# Nanobody replacements against a bacterial DUF2442 domain-containing protein

Target, the DUF2442 domain-containing protein: MPRPIQVKPLENYRIWVKFSDGVEGTIDLSYLVGHGVFALWNDYQEFQKVRIGSSGEIAWSEDIDICPDAIYLKITGQKPEDLFPRLRELSVQHA

Starting nanobody binder, numbered sequentially along its chain: EVKLVESGGGLVQPGGSLRLSCAASGFISSDTSYAWYRQTPGKQRDLVADISSSGSTNYGDSVKGRFTISRDNTKNTVYLQMNSLKPEDTAVYYCTARTATGDPYGIRYRSWGQGTQVTVSS

Computed backbone of the complex, before any changes:
Amino acid sequence: MPRPIQVKPLENYRIWVKFSDGVEGTIDLSYLVGHGVFALWNDYQEFQKVRIGSSGEIAWSEDIDICPDAIYLKITGQKPEDLFPRLRELSVQHA
Amino acid sequence: EVKLVESGGGLVQPGGSLRLSCAASGFISSDTSYAWYRQTPGKQRDLVADISSSGSTNYGDSVKGRFTISRDNTKNTVYLQMNSLKPEDTAVYYCTARTATGDPYGIRYRSWGQGTQVTVSS
């Protein structure tokens, strides 16, 4: 999977993400705001803390992050089976 | 969001035992990990024990050998068996979980319970 290389907070609880293969796009996270632990984002400066963590995750804190693969699939409109369906089932290729 | 409810706290004499339970409800991802923290007034929360999704455990030095963390994934419940209790174990004990949302993004987050009081005194 391509890895994230850049992330920016946008208005209205959106983030923009760019991946190592040049794919980029925006996702909308407003549906989480105010619910449980995401009430932290009622302070918009907390939402603006989003960064790429040391393990390549998209993170706001030690306590909130998202796997970039989920973002990539959403931006591209692909399903997990579109990226890995037959390679895992058929063989592991050595280079 | 996951909801965590602790129980089993109370008053106990030095040398006694208690078993804390933490019931998790809501969507709980398969890679969920749990921990127990404790806090005395005016201090930060201290790690007591943690348990990974694979069952690996760690303990704080002050409780090692006396406390045991365990989990029952069929009941989504984590336990803390507390033996040989000392007055210094007096604290509010909090359950915490690191889990994920059930939506397609699977956003990972940590949630905290409200705490249960443990008091060790004669």
């Amino acid at each position: 999977m391509p890895r994230p290389i850049q992330v920016k907070p946008l208005e209205n609880y959106r983030i923009w993400v760019k991946f190592s293969d040049g794919v980029e796009g925006t996702i909308d996270l407003s549906y989480l705001v105010g619910h449980g632990v995401f009430a932290l984002w009622n302070d918009y400066q907390e939402f603006q803390k989003v960064r790429i963590g040391s393990s390549g995750e998209i993170a706001w804190s030690e306590d909130i992050d998202i796997c970039p693969d989920a973002i990539y699939l959403k931006i591209t409109g692909q399903k997990p089976e579109d990226l890995f369906p037959r390679l895992r089932e058929l063989s592991v290729q050595h280079a | 969001e996951v909801k965590l409810v602790e129980s089993g706290g109370g008053l106990v004499q030095p040398g006694g035992s208690l078993r804390l339970s933490c019931a998790a409800s809501g969507f709980i991802s398969s890679d969920t990990s749990y921990a127990w923290y404790r806090q005395t007034p005016g201090k930060q929360r201290d790690l007591v024990a943690d348990i990974s999704s694979s069952g690996s455990t760690n303990y704080g030095d002050s409780v090692k050998g006396r406390f045991t963390i365990s989990r029952d994934n069929t009941k989504n419940t984590v336990y803390l068996q507390m033996n040989s209790l000392k007055p210094e174990d007096t604290a509010v004990y909090y359950c915490t979980a690191r889990t994920a949302t059930g939506d397609p993004y699977g956003i990972r987050y940590r949630s905290w319970g409200q705490g249960t009081q443990v008091t060790v005194s004669s």

Computation, rather than experiment, supplied every structure and binding outcome described here.

## R98H

The binder's R98H mutant was predicted to engage the target less strongly than the template, meaning the best design so far (here, the starting nanobody). R98, in CDR3, had hydrogen-bonded to the backbone of target E62 and formed a salt bridge with target D65. Shorter, mostly neutral histidine may have been unable to do both, although no reliable pose emerged.

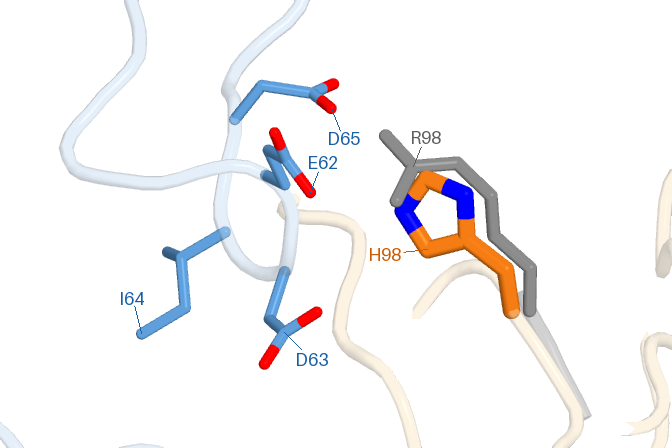
R98H near target E62 and D65, with the old side chain gray, the new one orange and target residues blue. In every panel, a dashed line is a polar contact in that particular model; the discussion ignores those that don't recur across predictions.

## I107L

With I107L in CDR3, the modelled complex bound less tightly than the template's. I107 had rested against target L32, F38 and I66. The mutant could not be placed confidently, but moving the side chain's branch point may have spoiled this hydrophobic fit.

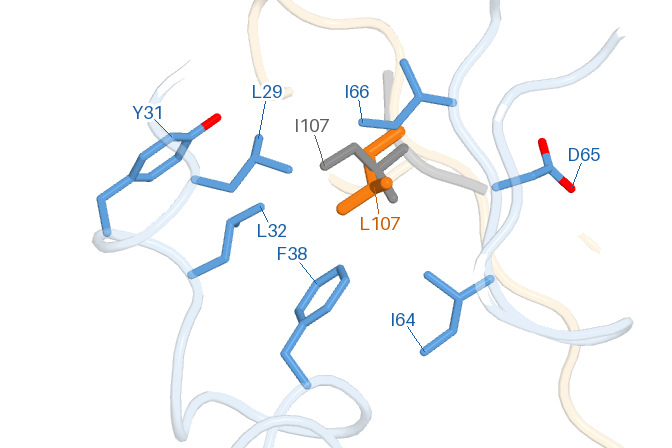
I107L near target L32, F38 and I66.

## Y109F

Next to the template, the CDR3 mutant Y109F was predicted to bind worse. Y109 had packed against target V37 and F38. Phenylalanine lacks only the hydroxyl, which had no identified hydrogen bond to the target, and the mutant's pose was uncertain, so the loss went unexplained.

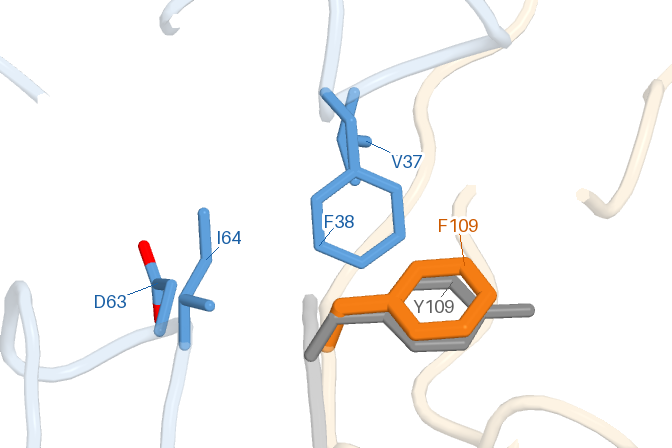
Y109F near target V37 and F38.

## R108Y and Y109E

The CDR3 mutant carrying R108Y and Y109E was expected to engage the target far less strongly than the template. R108 had held target D65 through a salt bridge and a hydrogen bond between backbones, while Y109 had covered target V37 and F38. No dependable pose emerged. Losing a positive charge, adding a negative one beside hydrophobic residues, or both could have been responsible.

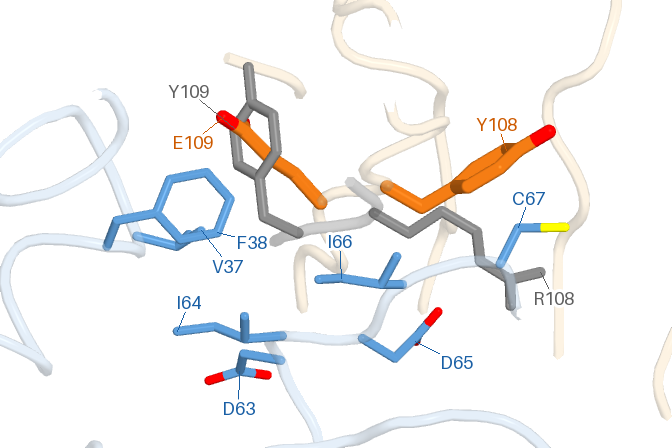
R108Y and Y109E near target V37, F38 and D65.

## I107M

The computed I107M complex bound less tightly than the template's. Methionine kept isoleucine's contacts with target L32, F38 and I66 and also reached target W41 and W60. However, the pose shifted, and binder framework residue E1 stopped packing against target G36. The longer side chain perhaps disturbed the overall fit.

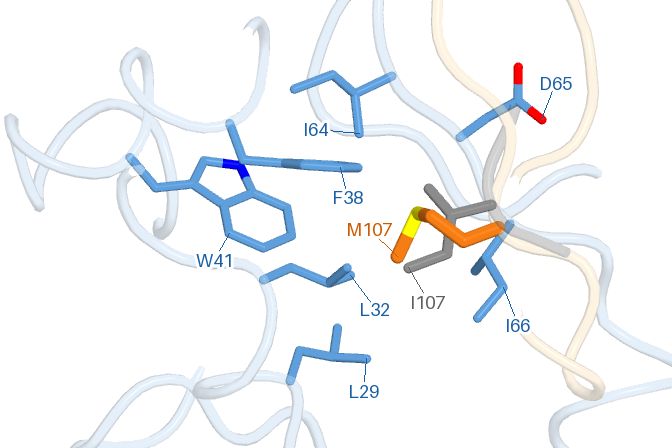
I107M near target L32, F38, W41 and I66.

## S29L and S54G

Compared with the template, the mutant combining S29L in CDR1 and S54G in CDR2 was predicted to bind about equally well. Neither position touched the target consistently, before or after. Binder W112 gained a hydrogen bond to target D63 without evident benefit, and the template stayed unchanged.

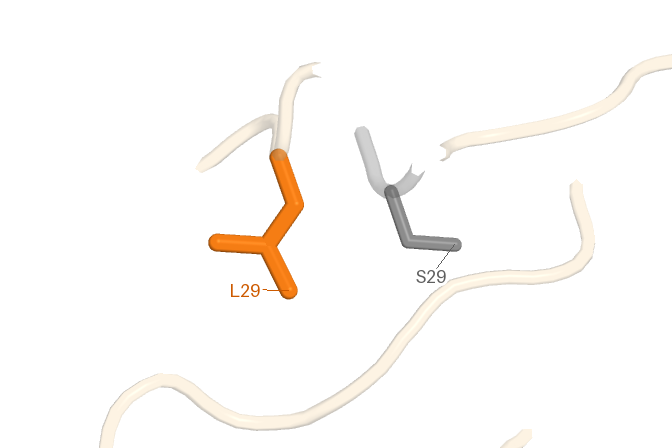
S29L, with no target residue close enough to draw.

## I107V

The I107V mutant was predicted to engage the target more strongly than the template. Valine retained the contacts with target L32, F38 and I66 using one carbon fewer. Together with the leucine and methionine results, this suggested a preference for a compact, beta-branched side chain. This mutant became the template.

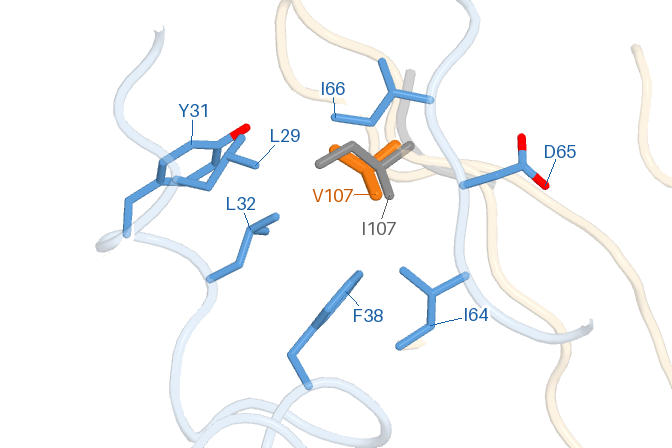
I107V near target L32, F38 and I66.

## R98H on the V107 template

The modelled complex with R98H bound less tightly than the new template's. Histidine hydrogen-bonded to target D65 but lacked arginine's salt bridge there and its bond to the target E62 backbone, which binder R110 picked up. Binder R108 also lost its salt bridge to target D65 and its contact with target C67. Weaker charge pairing was a plausible cause.

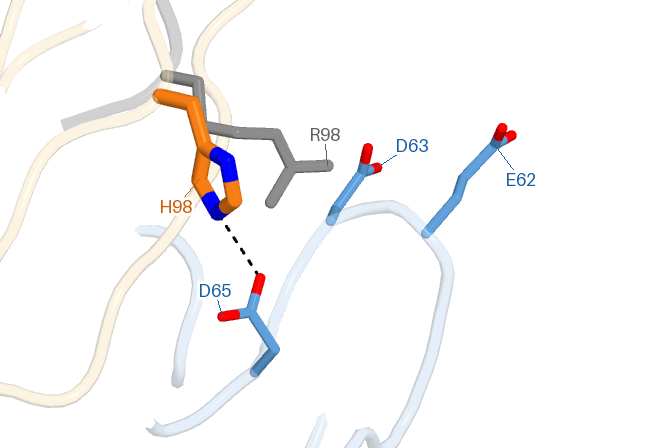
R98H near target E62, D63 and D65.

## S29N and V107I

Next to the template, the mutant with S29N and V107I was predicted to bind far worse. Binder S29 had made no steady contact, whereas V107 had sat against target L32, F38 and I66. Restoring isoleucine undid an earlier gain, but without a trustworthy pose the size of the drop was unexplained, and S29N may have contributed.

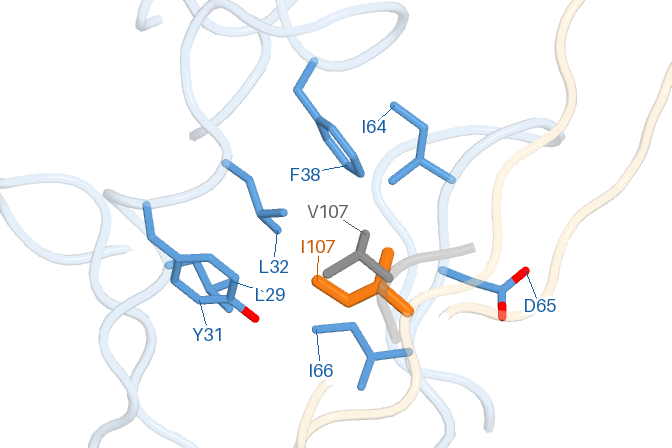
V107I near target L32, F38 and I66.

## R98S and R108K

The mutant with R98S and R108K was expected to engage the target far less strongly than the template. Serine lost arginine's links to target E62 and D65. Lysine kept the backbone hydrogen bond and packing with target D65 but, despite its charge, lost the salt bridge, along with the target C67 contact. Neither replacement could be blamed alone.

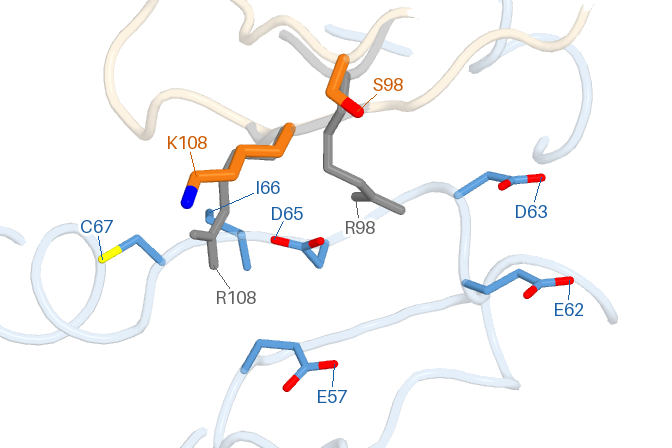
R98S and R108K near target E62, D65 and C67.

## A100R and G102A

With A100R and G102A in CDR3, the computed complex bound more tightly than the template's. Neither position contacted the target steadily, before or after. Elsewhere, binder R110 gained a salt bridge with target E62, while binder R98 lost its bridge with target D65. The benefit may have come indirectly, through loop shape or added positive charge. Both replacements entered the template, their separate contributions unknown.

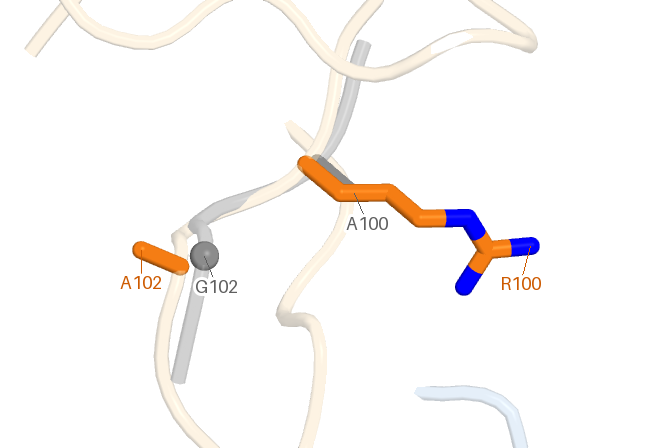
A100R and G102A, with no target residue close enough to draw.

## Y105V

Compared with the template, the CDR3 mutant Y105V was predicted to bind better. Tyrosine had lain against target I27, Y31 and K74, whereas valine touched only target I66, and binder R110 lost its salt bridge to target E62. These contacts did not explain the gain, though a small hydrophobic residue may have let the loop settle more easily. V105 was carried forward.

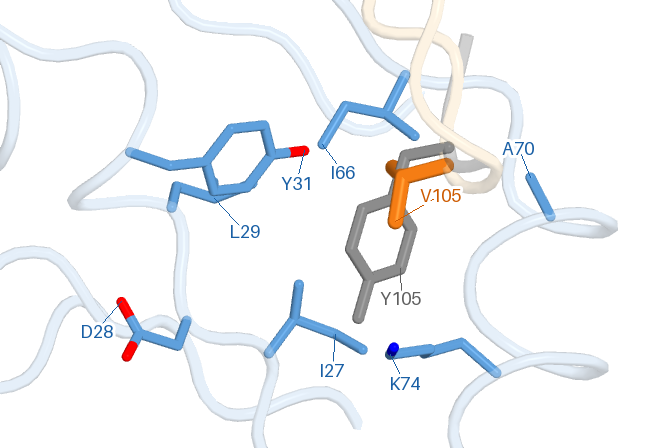
Y105V near target I27, Y31, I66 and K74.

## R108N

The R108N mutant was predicted to engage the target less strongly than the template. Asparagine preserved the backbone pairing with target D65, but exchanged the salt bridge for a hydrogen bond and lost contact with target C67. Binder R98 regained its own bridge to target D65, apparently without making up the difference.

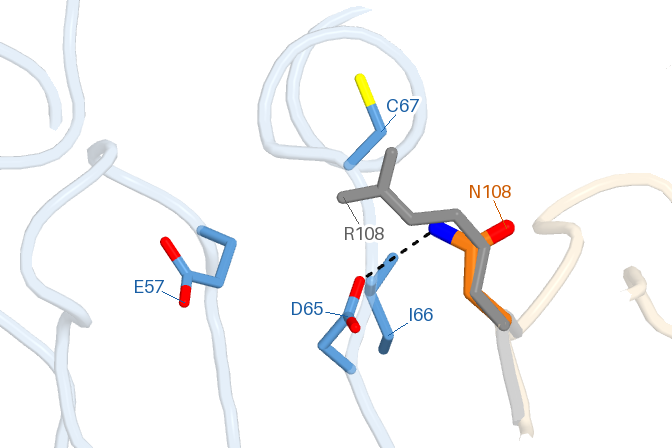
R108N near target D65 and C67.

## D103L

With D103L in CDR3, the modelled complex bound less tightly than the template's. Aspartate had packed against target Y31 and hydrogen-bonded to it, whereas nonpolar leucine only grazed it. New contacts from binder P104 and V105 to target Y31, and from V105 to target K74, apparently did not compensate.

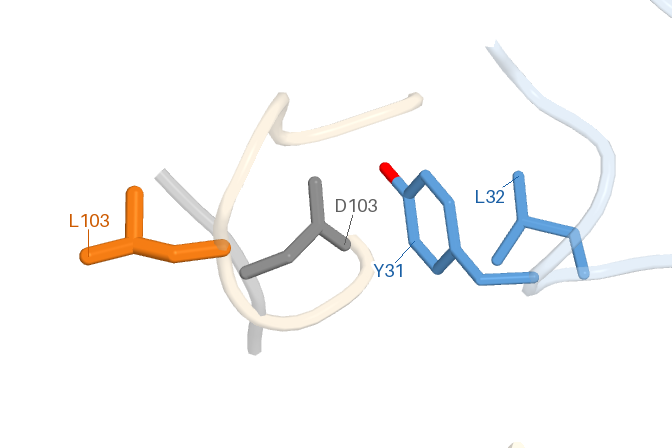
D103L near target Y31 and L32.

## D103V

Next to the template, the D103V mutant was predicted to bind far worse. Like leucine, valine lost the hydrogen bond and scarcely reached target Y31, and its neighbours gained the same contacts. Both results suggested that a hydrogen-bonding side chain mattered here, although the contacts did not reveal why valine cost more.

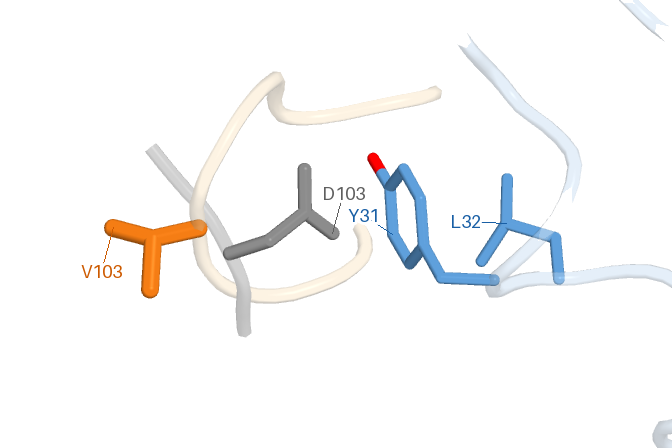
D103V near target Y31 and L32.

## V105Y and V107I

The mutant with V105Y and V107I was expected to engage the target far less strongly than the template. Tyrosine spread beyond target I66 to target I27, L29, Y31, A70 and K74, while isoleucine kept valine's partners. However, binder T101 lost target L32, and binder R108 lost target C67. The added bulk may have displaced other parts of CDR3.

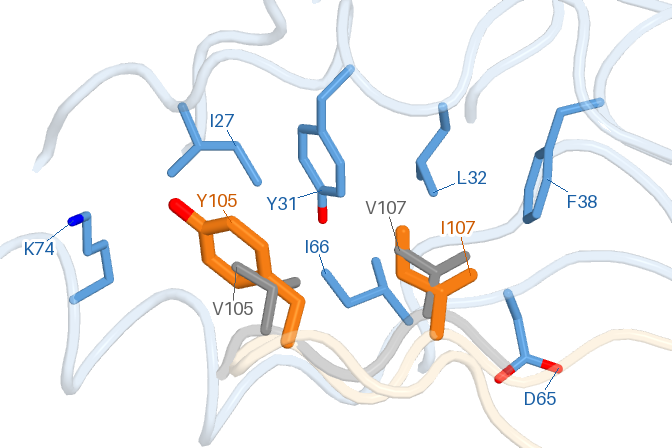
V105Y and V107I near target Y31, L32, F38 and I66.

## R98K and V105Y

The computed complex with R98K and V105Y bound far less tightly than the template's. Lysine kept the bond to the target E62 backbone and added a salt bridge with target D65. Tyrosine traded target I66 for target I27, Y31 and K74, and binder T101 and R108 again lost target L32 and C67. That recurrence pointed toward tyrosine, but lysine's share remained unknown.

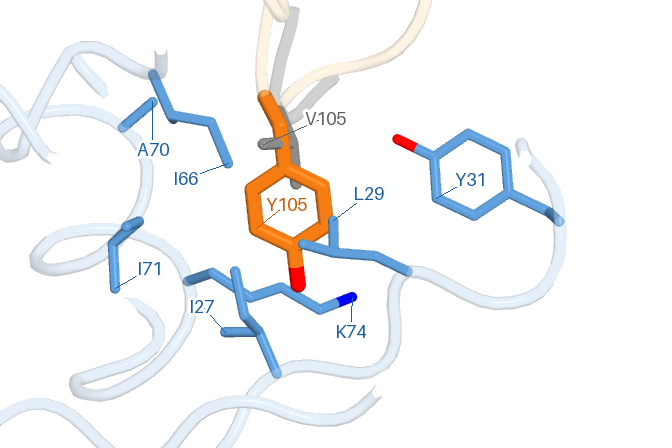
V105Y near target I27, Y31, I66 and K74.

## Y109G

Compared with the template, the Y109G mutant was predicted to bind far worse. Tyrosine had covered target V37 and F38, whereas glycine merely brushed target V37 and D63, and binder R108 lost contact with target C67. Removing the ring probably exposed hydrophobic surface and loosened the loop.

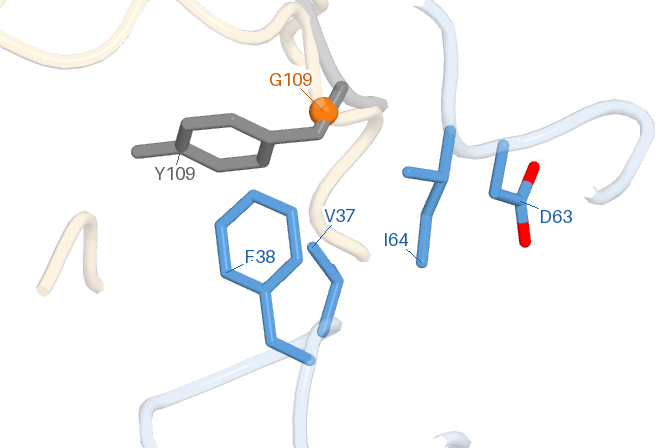
Y109G near target V37, F38 and D63.

## The final design and what the predictions favored

The best design carried A100R, G102A, Y105V and I107V. Its interface was modelled confidently, and it was predicted to bind far better than the starting nanobody.

Final sequence: EVKLVESGGGLVQPGGSLRLSCAASGFISSDTSYAWYRQTPGKQRDLVADISSSGSTNYGDSVKGRFTISRDNTKNTVYLQMNSLKPEDTAVYYCTARTRTADPVGVRYRSWGQGTQVTVSS

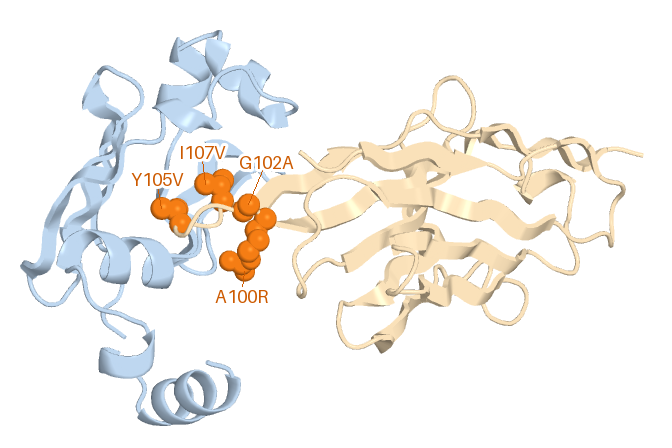
The whole final complex, with the target pale blue, the binder pale orange and side chains that differ from the start as orange spheres.

CDR3 carried the modelled interface, helped by binder E1, which hydrogen-bonded to the backbone of target G36 and V37. Along the target's acidic edge, the predictions favored arginine at binder positions 98 and 108. R98 reached the target E62 backbone, while R108 and the never-replaced R110 combined backbone pairing with salt bridges to target D65 and D63, respectively.

On the hydrophobic surface, the predictions favored compact valines at binder positions 105 and 107, near target I66, and tyrosine at 109, over target V37 and F38. They also favored aspartate at binder position 103 as a hydrogen-bond partner for target Y31, and the binder pair R100 and A102 despite its lack of steady contact. They argued against bulkier residues at 105 and 107, nonpolar ones at 103, shorter substitutes for R98 or R108, and trimming Y109 even by its hydroxyl.